Designing a minibinder against a Prasinovirus adenosylmethionine decarboxylase

The target is adenosylmethionine decarboxylase, an enzyme of polyamine synthesis, from an unclassified Prasinovirus. The sequence may cover just one domain.

Target sequence: MKHLIGLLEDCEIKTIQELDERMTRVAKFCEFTVVSQAFHQFEPFGATGVLVLAESHFSAHTYPEHRKVYLDVFCCSADFDPKKCAKIIEIIFGGKLEWQVVIR

Starting binder, 82 residues: GKSSVEEILSAFVDALFELKDDEEFLEELEENEESAFEIAEDIFEEFLEEVGEEDDEEAEEELEYLYSNFKKMLEKAVEERR

Predicted starting complex, target first:
């Protein structure tokens, strides 16, 4: 199983609404089946989001004061392509994604 | 089919990703923004026609969404260089 772990640089996301919109779009493009979600808003800004996928998760934590987002995608689908997913994340979130794949 | 549309969308993502890192394109973006955006627009229109042949309106909307975000990335890159 492949686990995509990433850090977005130059990406400023402050609110749950901004994060939810982007994570949901990434999930749609990657054809992930989202079964539930949880988000938390930090003060003065910053957010954490988790999408529970039919076979795993997609999570992100934003540090807008440093213009960074920490994220991971764990997907059990044989069709999961982490390199393509990383490109999609970079386009939709903006910024520059540093990423790696851990085989589990 | 669905598989064909998925391949078109995947190829579009690859094309955009390669364009944004292309040094000649980045130089054009700095020197002549209108010309650089026309280059990007031409790529988008070519893929839009290809998706249109599949008669899949949802795929067209996804292509438009990707392109819209790509344009925002280009606009941001221009602003940061000024």
């Amino acid at each position: 199983m492949k686990h995509l772990i990433g850090l977005l640089e130059d990406c400023e996301i402050k609110t749950i609404q901004e994060l939810d919109e982007r994570m949901t779009r990434v999930a749609k493009f990657c054809e992930f089946t989202v079964v539930s979600q949880a988000f938390h808003q930090f003060e003065p800004f910053g957010a954490t989001g988790v999408l529970v996928l039919a076979e795993s998760h997609f999570s992100a934590h934003t540090y807008p004061e440093h213009r960074k987002v920490y994220l991971d995608v764990f997907c059990c689908s044989a069709d999961f392509d982490p390199k393509k997913c990383a490109k999609i994340i970079e386009i939709i979130f903006g910024g520059k994604l540093e990423w790696q794949v851990v085989i589990r | 089919g669905k598989s064909s549309v998925e391949e078109i969308l995947s190829a579009f993502v690859d094309a955009l990703f390669e364009l944004k890192d292309d040094e000649e394109f980045l130089e054009e973006l700095e020197e002549n923004e209108e010309s650089a955006f026309e280059i990007a627009e031409d790529i988008f229109e070519e893929f839009l026609e290809e998706v249109g042949e599949e008669d899949d309106e949802e795929a067209e909307e996804e292509l438009e969404y990707l392109y819209s975000n790509f344009k925002k990335m280009l606009e941001k890159a221009v602003e940061e260089r000024r």

The site is mostly helical. The target's hydrophobic F29, I88, I91 and I92 lie among the basic R25, K28, K84 and K87 and the acidic E21, E31 and E90. The binder meets this surface with helices 1 and 4.

All structures and binding outcomes here are computed predictions, not measurements. Each variant is made from the best design so far, the baseline, and compared with it.

1. Which better describes the variant with K to R at position 72 and E to R at position 80: a stronger binder than the baseline, or a weaker one? Result: neither; predicted binding is about equal. These helix 4 positions begin without lasting target contacts. Binder R80 forms a salt bridge with target D10, but the new arginines approach the target's positive R22 and R67. Binder M73 also loses its packing against target I91, and binder K76 its hydrogen bond to the target's D10 backbone. Gains and losses may cancel, and the baseline stays.

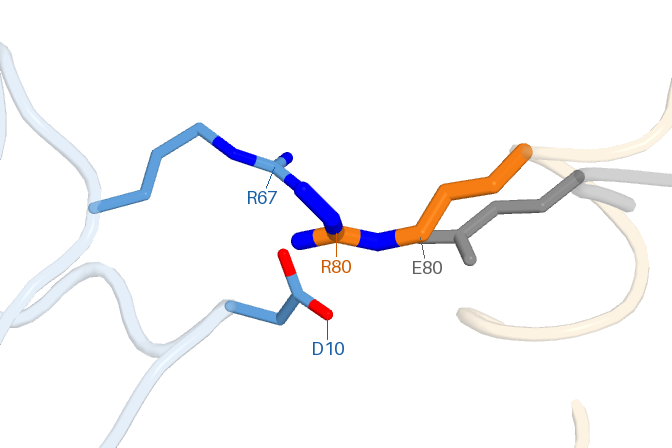
E to R at position 80 near target D10 and R67, with the old side chain gray, the new one orange and target residues blue. Throughout, dashed lines are the polar contacts of just the one model drawn; only those that persist from model to model count as bonds in the text.

2. Is the interaction likely to be reinforced by K to I at position 20 and E to A at position 62? Result: no, it is predicted to be greatly undermined. In the baseline, binder K20 in helix 1 pairs with target E90, while binder E62 in helix 4 pairs with target K28 and rests against F29. The variant cannot be placed reliably on the target. Removing complementary charges is a plausible cause, though neither change is tested alone.

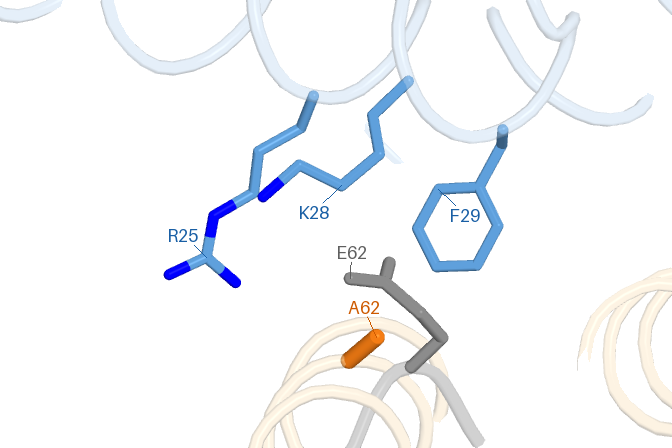
E to A at position 62, with target R25, K28 and F29.

3. Would you expect E to D at position 62 and Y to N at position 65 to destabilise the complex? Result: yes, the modelled complex is severely destabilised. On helix 4, E62 ordinarily reaches target K28 and F29, and Y65 lies against target R25 and I92. No dependable binding arrangement emerges for the variant. Since the charge is preserved, shorter reach or loss of the aromatic ring may be responsible.

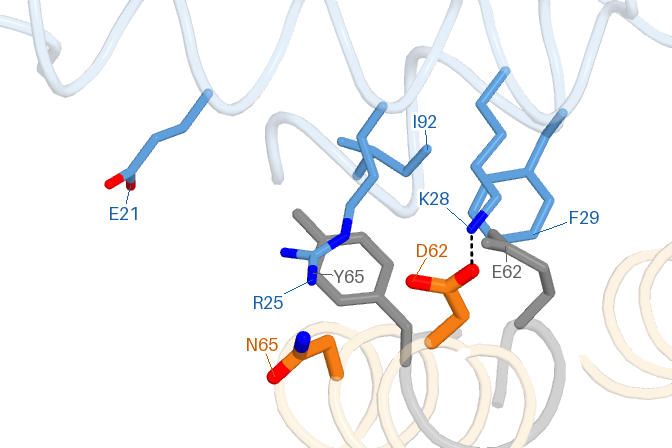
E to D at position 62 and Y to N at position 65, with target E21, R25, K28, F29 and I92.

4. Does the variant with E to Q at position 6 hold the target more tightly? Result: seemingly yes; its predicted grip improves. Binder E6 in helix 1 presses against target E31, bringing negative charges together. Glutamine keeps the contact without the charge, presumably relieving repulsion, and binder N69 gains contact with target I92. This variant becomes the baseline.

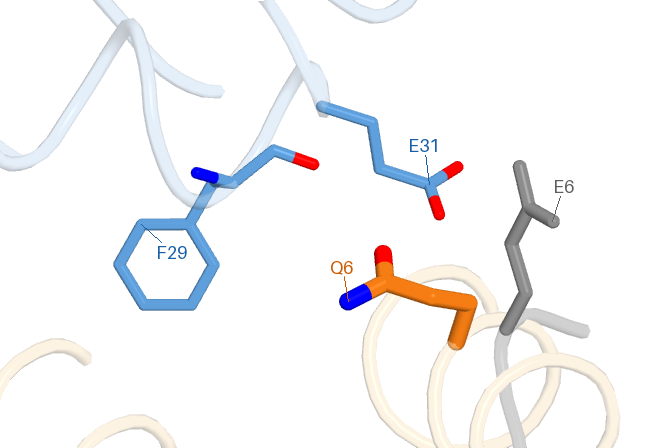
E to Q at position 6, with target F29 and E31.

5. Does E to R at position 80, on its own, make the association less stable? Result: no, computed stability is about the same. Glutamate has no regular partner here, whereas arginine forms a salt bridge with D10 in a target loop. Such a pairing may barely repay the cost of displacing water. The change is not kept.

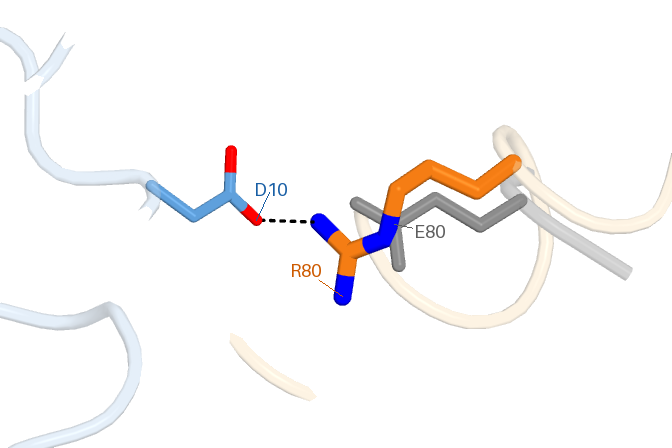
E to R at position 80, with target D10.

6. With F to H at position 17 and N to A at position 69, is the binder stronger or weaker? Result: it is predicted to be stronger. Binder F17 in helix 1 lies against target K87, E90 and I91; histidine keeps the K87 contact and hydrogen-bonds to E90. In helix 4, A69 retains contact with target I91 but gives up I92, and binder E80 gains a salt bridge with target R67. A polar ring may suit the charged surroundings of position 17, and alanine the hydrophobic ones of 69, but their contributions cannot be separated. Both changes carry forward.

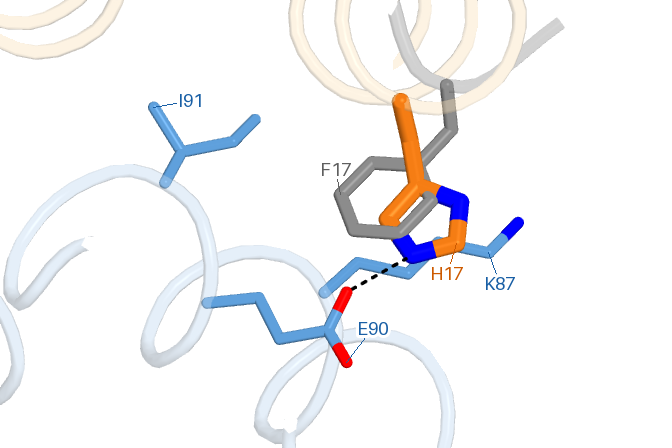
F to H at position 17, with target K87, E90 and I91.

7. Is R to A at position 81 likely to reinforce the interaction? Result: no, the prediction leaves it much as it is. Neither side chain engages the target consistently from this end of helix 4, which probably explains the indifference. The baseline keeps R81.

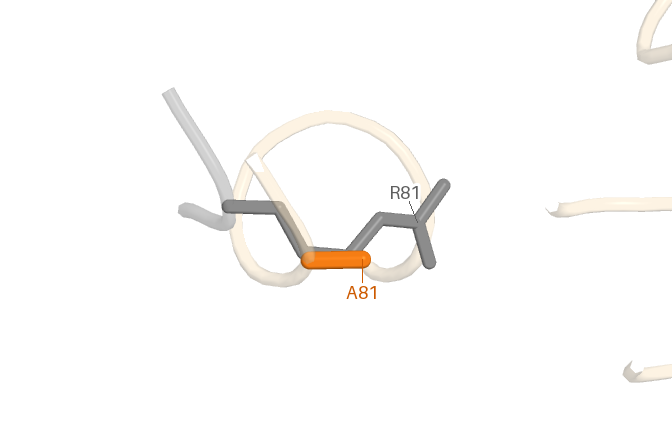
R to A at position 81, with no target residue near enough to draw.

8. Would you expect E to H at position 62 and Y to M at position 65 to destabilise the complex? Result: yes, predicted stability falls sharply. Binder H62 still touches target K28 and F29, but a hydrogen bond replaces the salt bridge to K28. Binder M65 keeps contact with target R25, losing tyrosine's hydrogen bond to E21 and packing against I92. Target I91 gains binder L66 as a partner but loses L16. Either change could account for the decline.

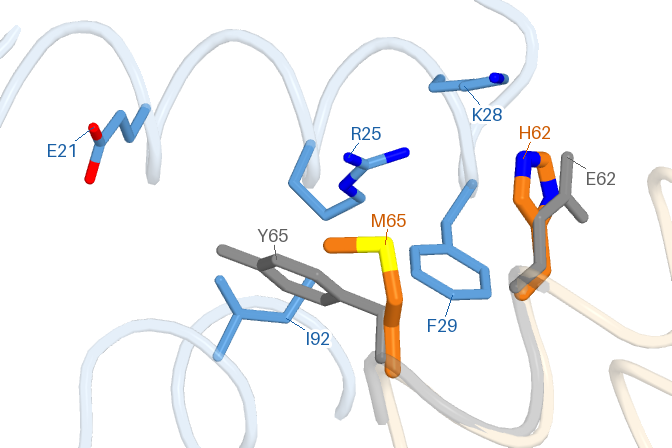
E to H at position 62 and Y to M at position 65, with target E21, R25, K28, F29 and I92.

9. Does the variant with V to H at position 13 and E to G at position 80 hold on more tightly? Result: seemingly not; its predicted grip loosens greatly. Binder V13 in helix 1 normally nestles against target K87 and I88, and binder E80 pairs with target R67. The variant's placement is uncertain. Histidine may crowd the valine's space, and glycine may weaken helix 4.

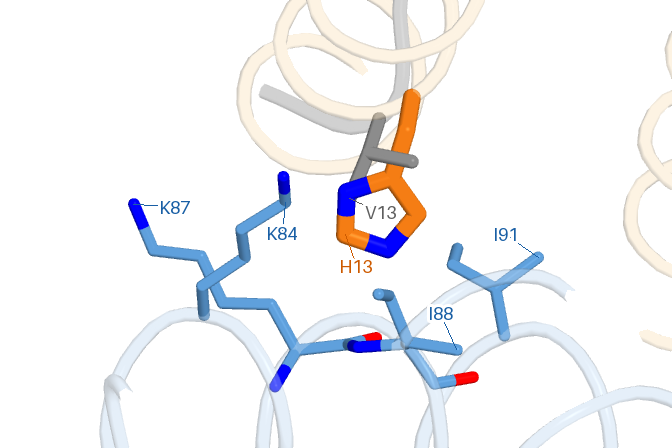
V to H at position 13, with target K84, K87, I88 and I91.

10. Does L to E at position 66 make the association less stable? Result: yes, far less stable in the prediction. Binder L66 in helix 4 sits against target F29 and I92, and with glutamate no convincing complex forms. This single change suggests that the hydrophobic patch tolerates a buried charge poorly.

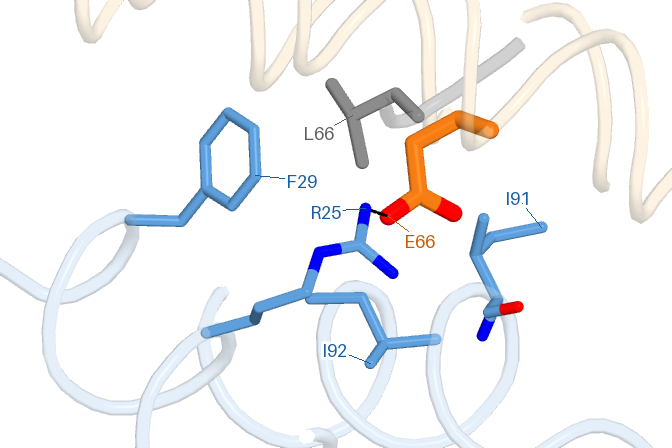
L to E at position 66, with target R25, F29, I91 and I92.

11. On the present baseline, does E to R at position 80 give a stronger binder or a weaker one? Result: neither; modelled binding is comparable. The binder trades a salt bridge with target R67 for one with target D10, leaving like charges close at R67. The exchange appears roughly even, and E80 stays.

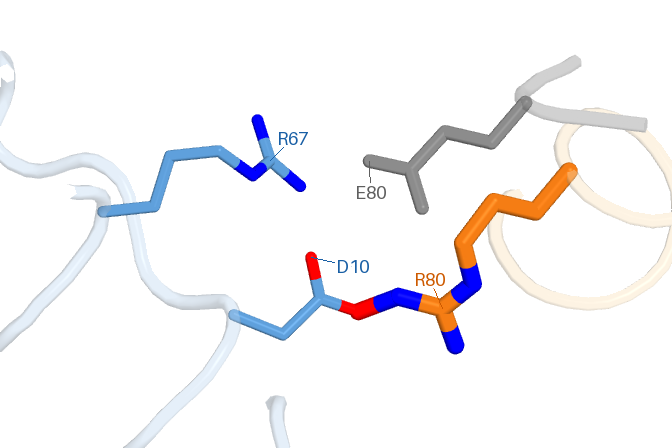
E to R at position 80, with target D10 and R67.

12. Is the interaction likely to be reinforced by S to D at position 10? Result: no, it is expected to stay about the same. The helix 1 serine only grazes target K84, while aspartate rests against it and forms a salt bridge. The added contact brings no clear benefit, for reasons the contacts do not reveal. Serine is retained.

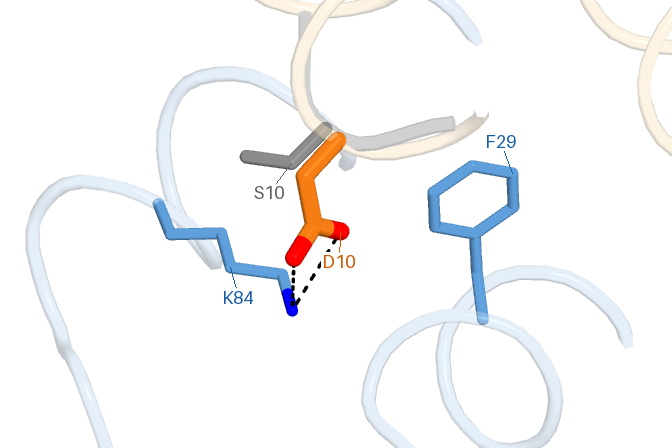
S to D at binder position 10, with target F29 and K84.

13. Would you expect L to I at position 9 and L to Q at position 16 to destabilise the complex? Result: yes, it is predicted to be less stable. Within helix 1, I9 meets target F29 more fully than leucine does, but Q16 only brushes target I91, where L16 packs. Losing that hydrophobic contact may outweigh the gain, although isoleucine could carry its own cost. Neither change is kept.

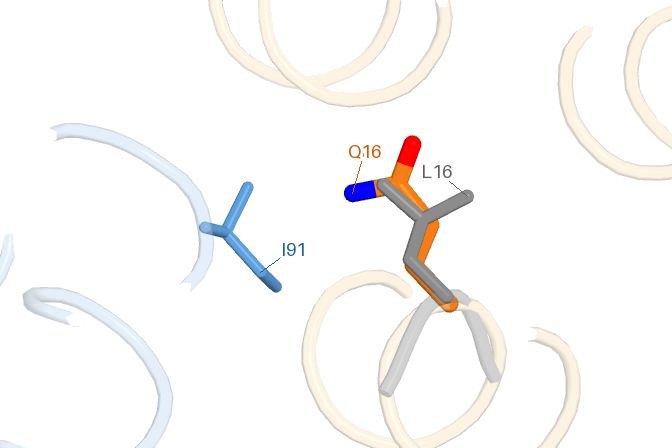
L to Q at position 16, with target I91.

14. Does the variant with V to F at position 13 and L to D at position 66 hold the target more tightly? Result: seemingly not; its computed grip is far looser. Binder V13 ordinarily contacts target K87 and I88, and binder L66 contacts target F29 and I92; the variant's contacts cannot be trusted. Aspartate probably shares glutamate's difficulty at 66, and phenylalanine may be too bulky at 13.

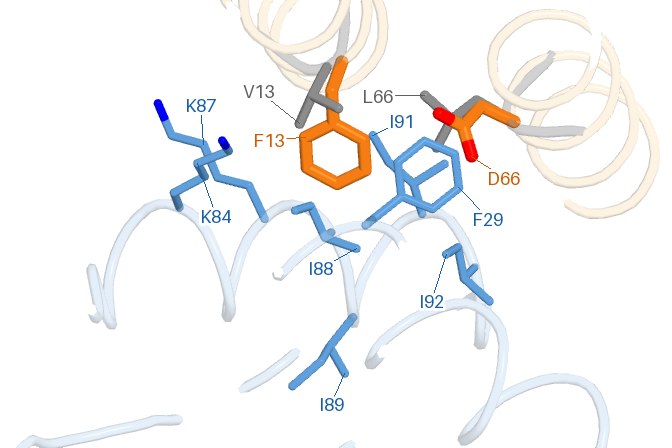
V to F at position 13 and L to D at position 66, overlaid on the baseline's pose, with target F29, K84, K87, I88, I89, I91 and I92.

15. Do Q to R at position 6 and M to L at position 73 make the association less stable? Result: no, the modelled association becomes more stable. Binder R6 keeps touching target E31 and adds a salt bridge to it, while binder V13 gains contact with target K84. In helix 4, leucine, like methionine, only skims target E90, G94 and G95, and a faint contact with I91 disappears. The charge pair is the likelier explanation, but it is not isolated. Both changes enter the baseline.

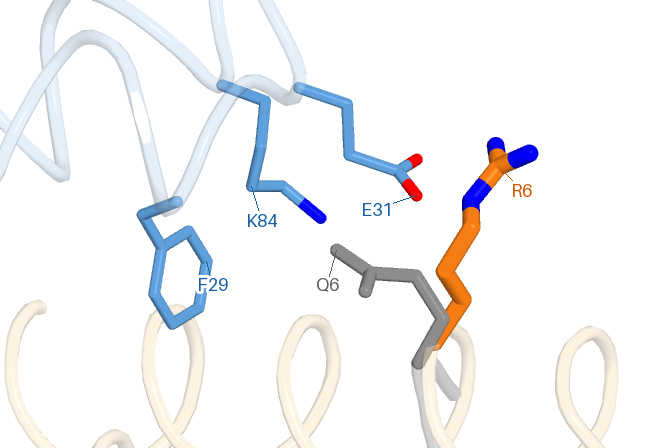
Q to R at position 6, with target F29, E31 and K84.

16. Which describes the variant with Y to I at position 65: stronger or weaker? Result: it is predicted to be much weaker. Isoleucine contacts target R25 and F29, but loses the hydrogen bond to E21 and the packing against I92. Binder E61 also loses its salt bridges with target R25 and K28. Tyrosine's ring and hydroxyl seem to support this region, consistent with the asparagine and methionine variants.

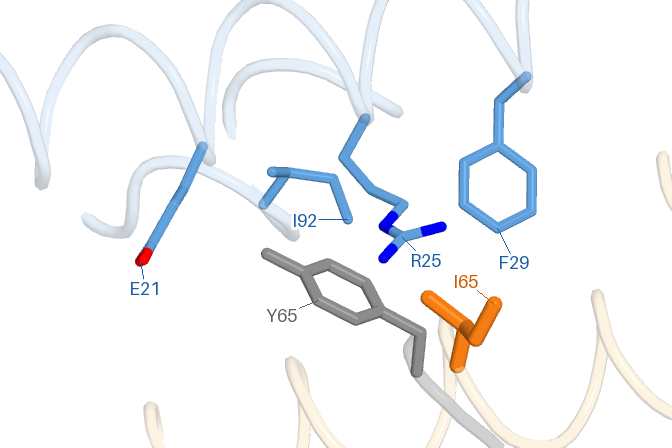
Y to I at position 65, with target E21, R25, F29 and I92.

The best design is variant 15, with a confidently modelled interface and far better predicted binding than the start. It carries E to R at position 6, F to H at position 17, N to A at position 69 and M to L at position 73.

Final sequence: GKSSVREILSAFVDALHELKDDEEFLEELEENEESAFEIAEDIFEEFLEEVGEEDDEEAEEELEYLYSAFKKLLEKAVEERR

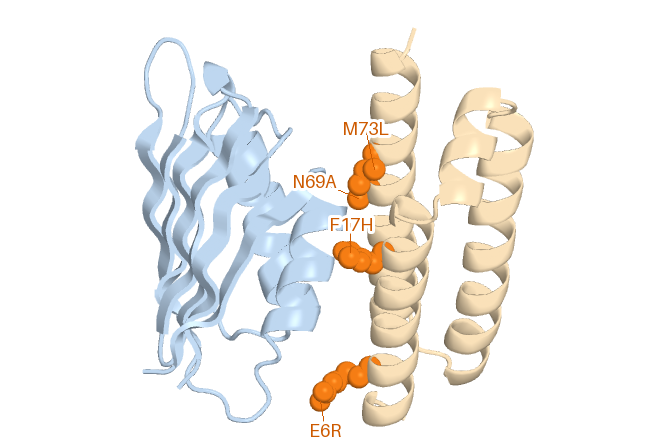
The final complex, with the target pale blue, the binder pale orange and side chains that differ from the start as orange spheres.

What does this target want? The predictions favor a hydrophobic centre, with binder V13, L16, L66 and A69 covering target F29, I88 and I91, and tyrosine at 65 reaching target E21, R25 and I92. Single changes support Y65 and L66 most directly.

Around that centre, they favor complementary polar groups: binder R6 opposite target E31, H17 and K20 opposite target E90, D14 opposite target K84 and K87, and E58, E61 and E62 near target R25 or K28. New salt bridges from binder positions 10 and 80 offer little. The predictions argue against acidic residues at 6 or 66, against replacing Y65 and, less certainly, against bulk at 13, polarity at 16 or giving up K20 and E62.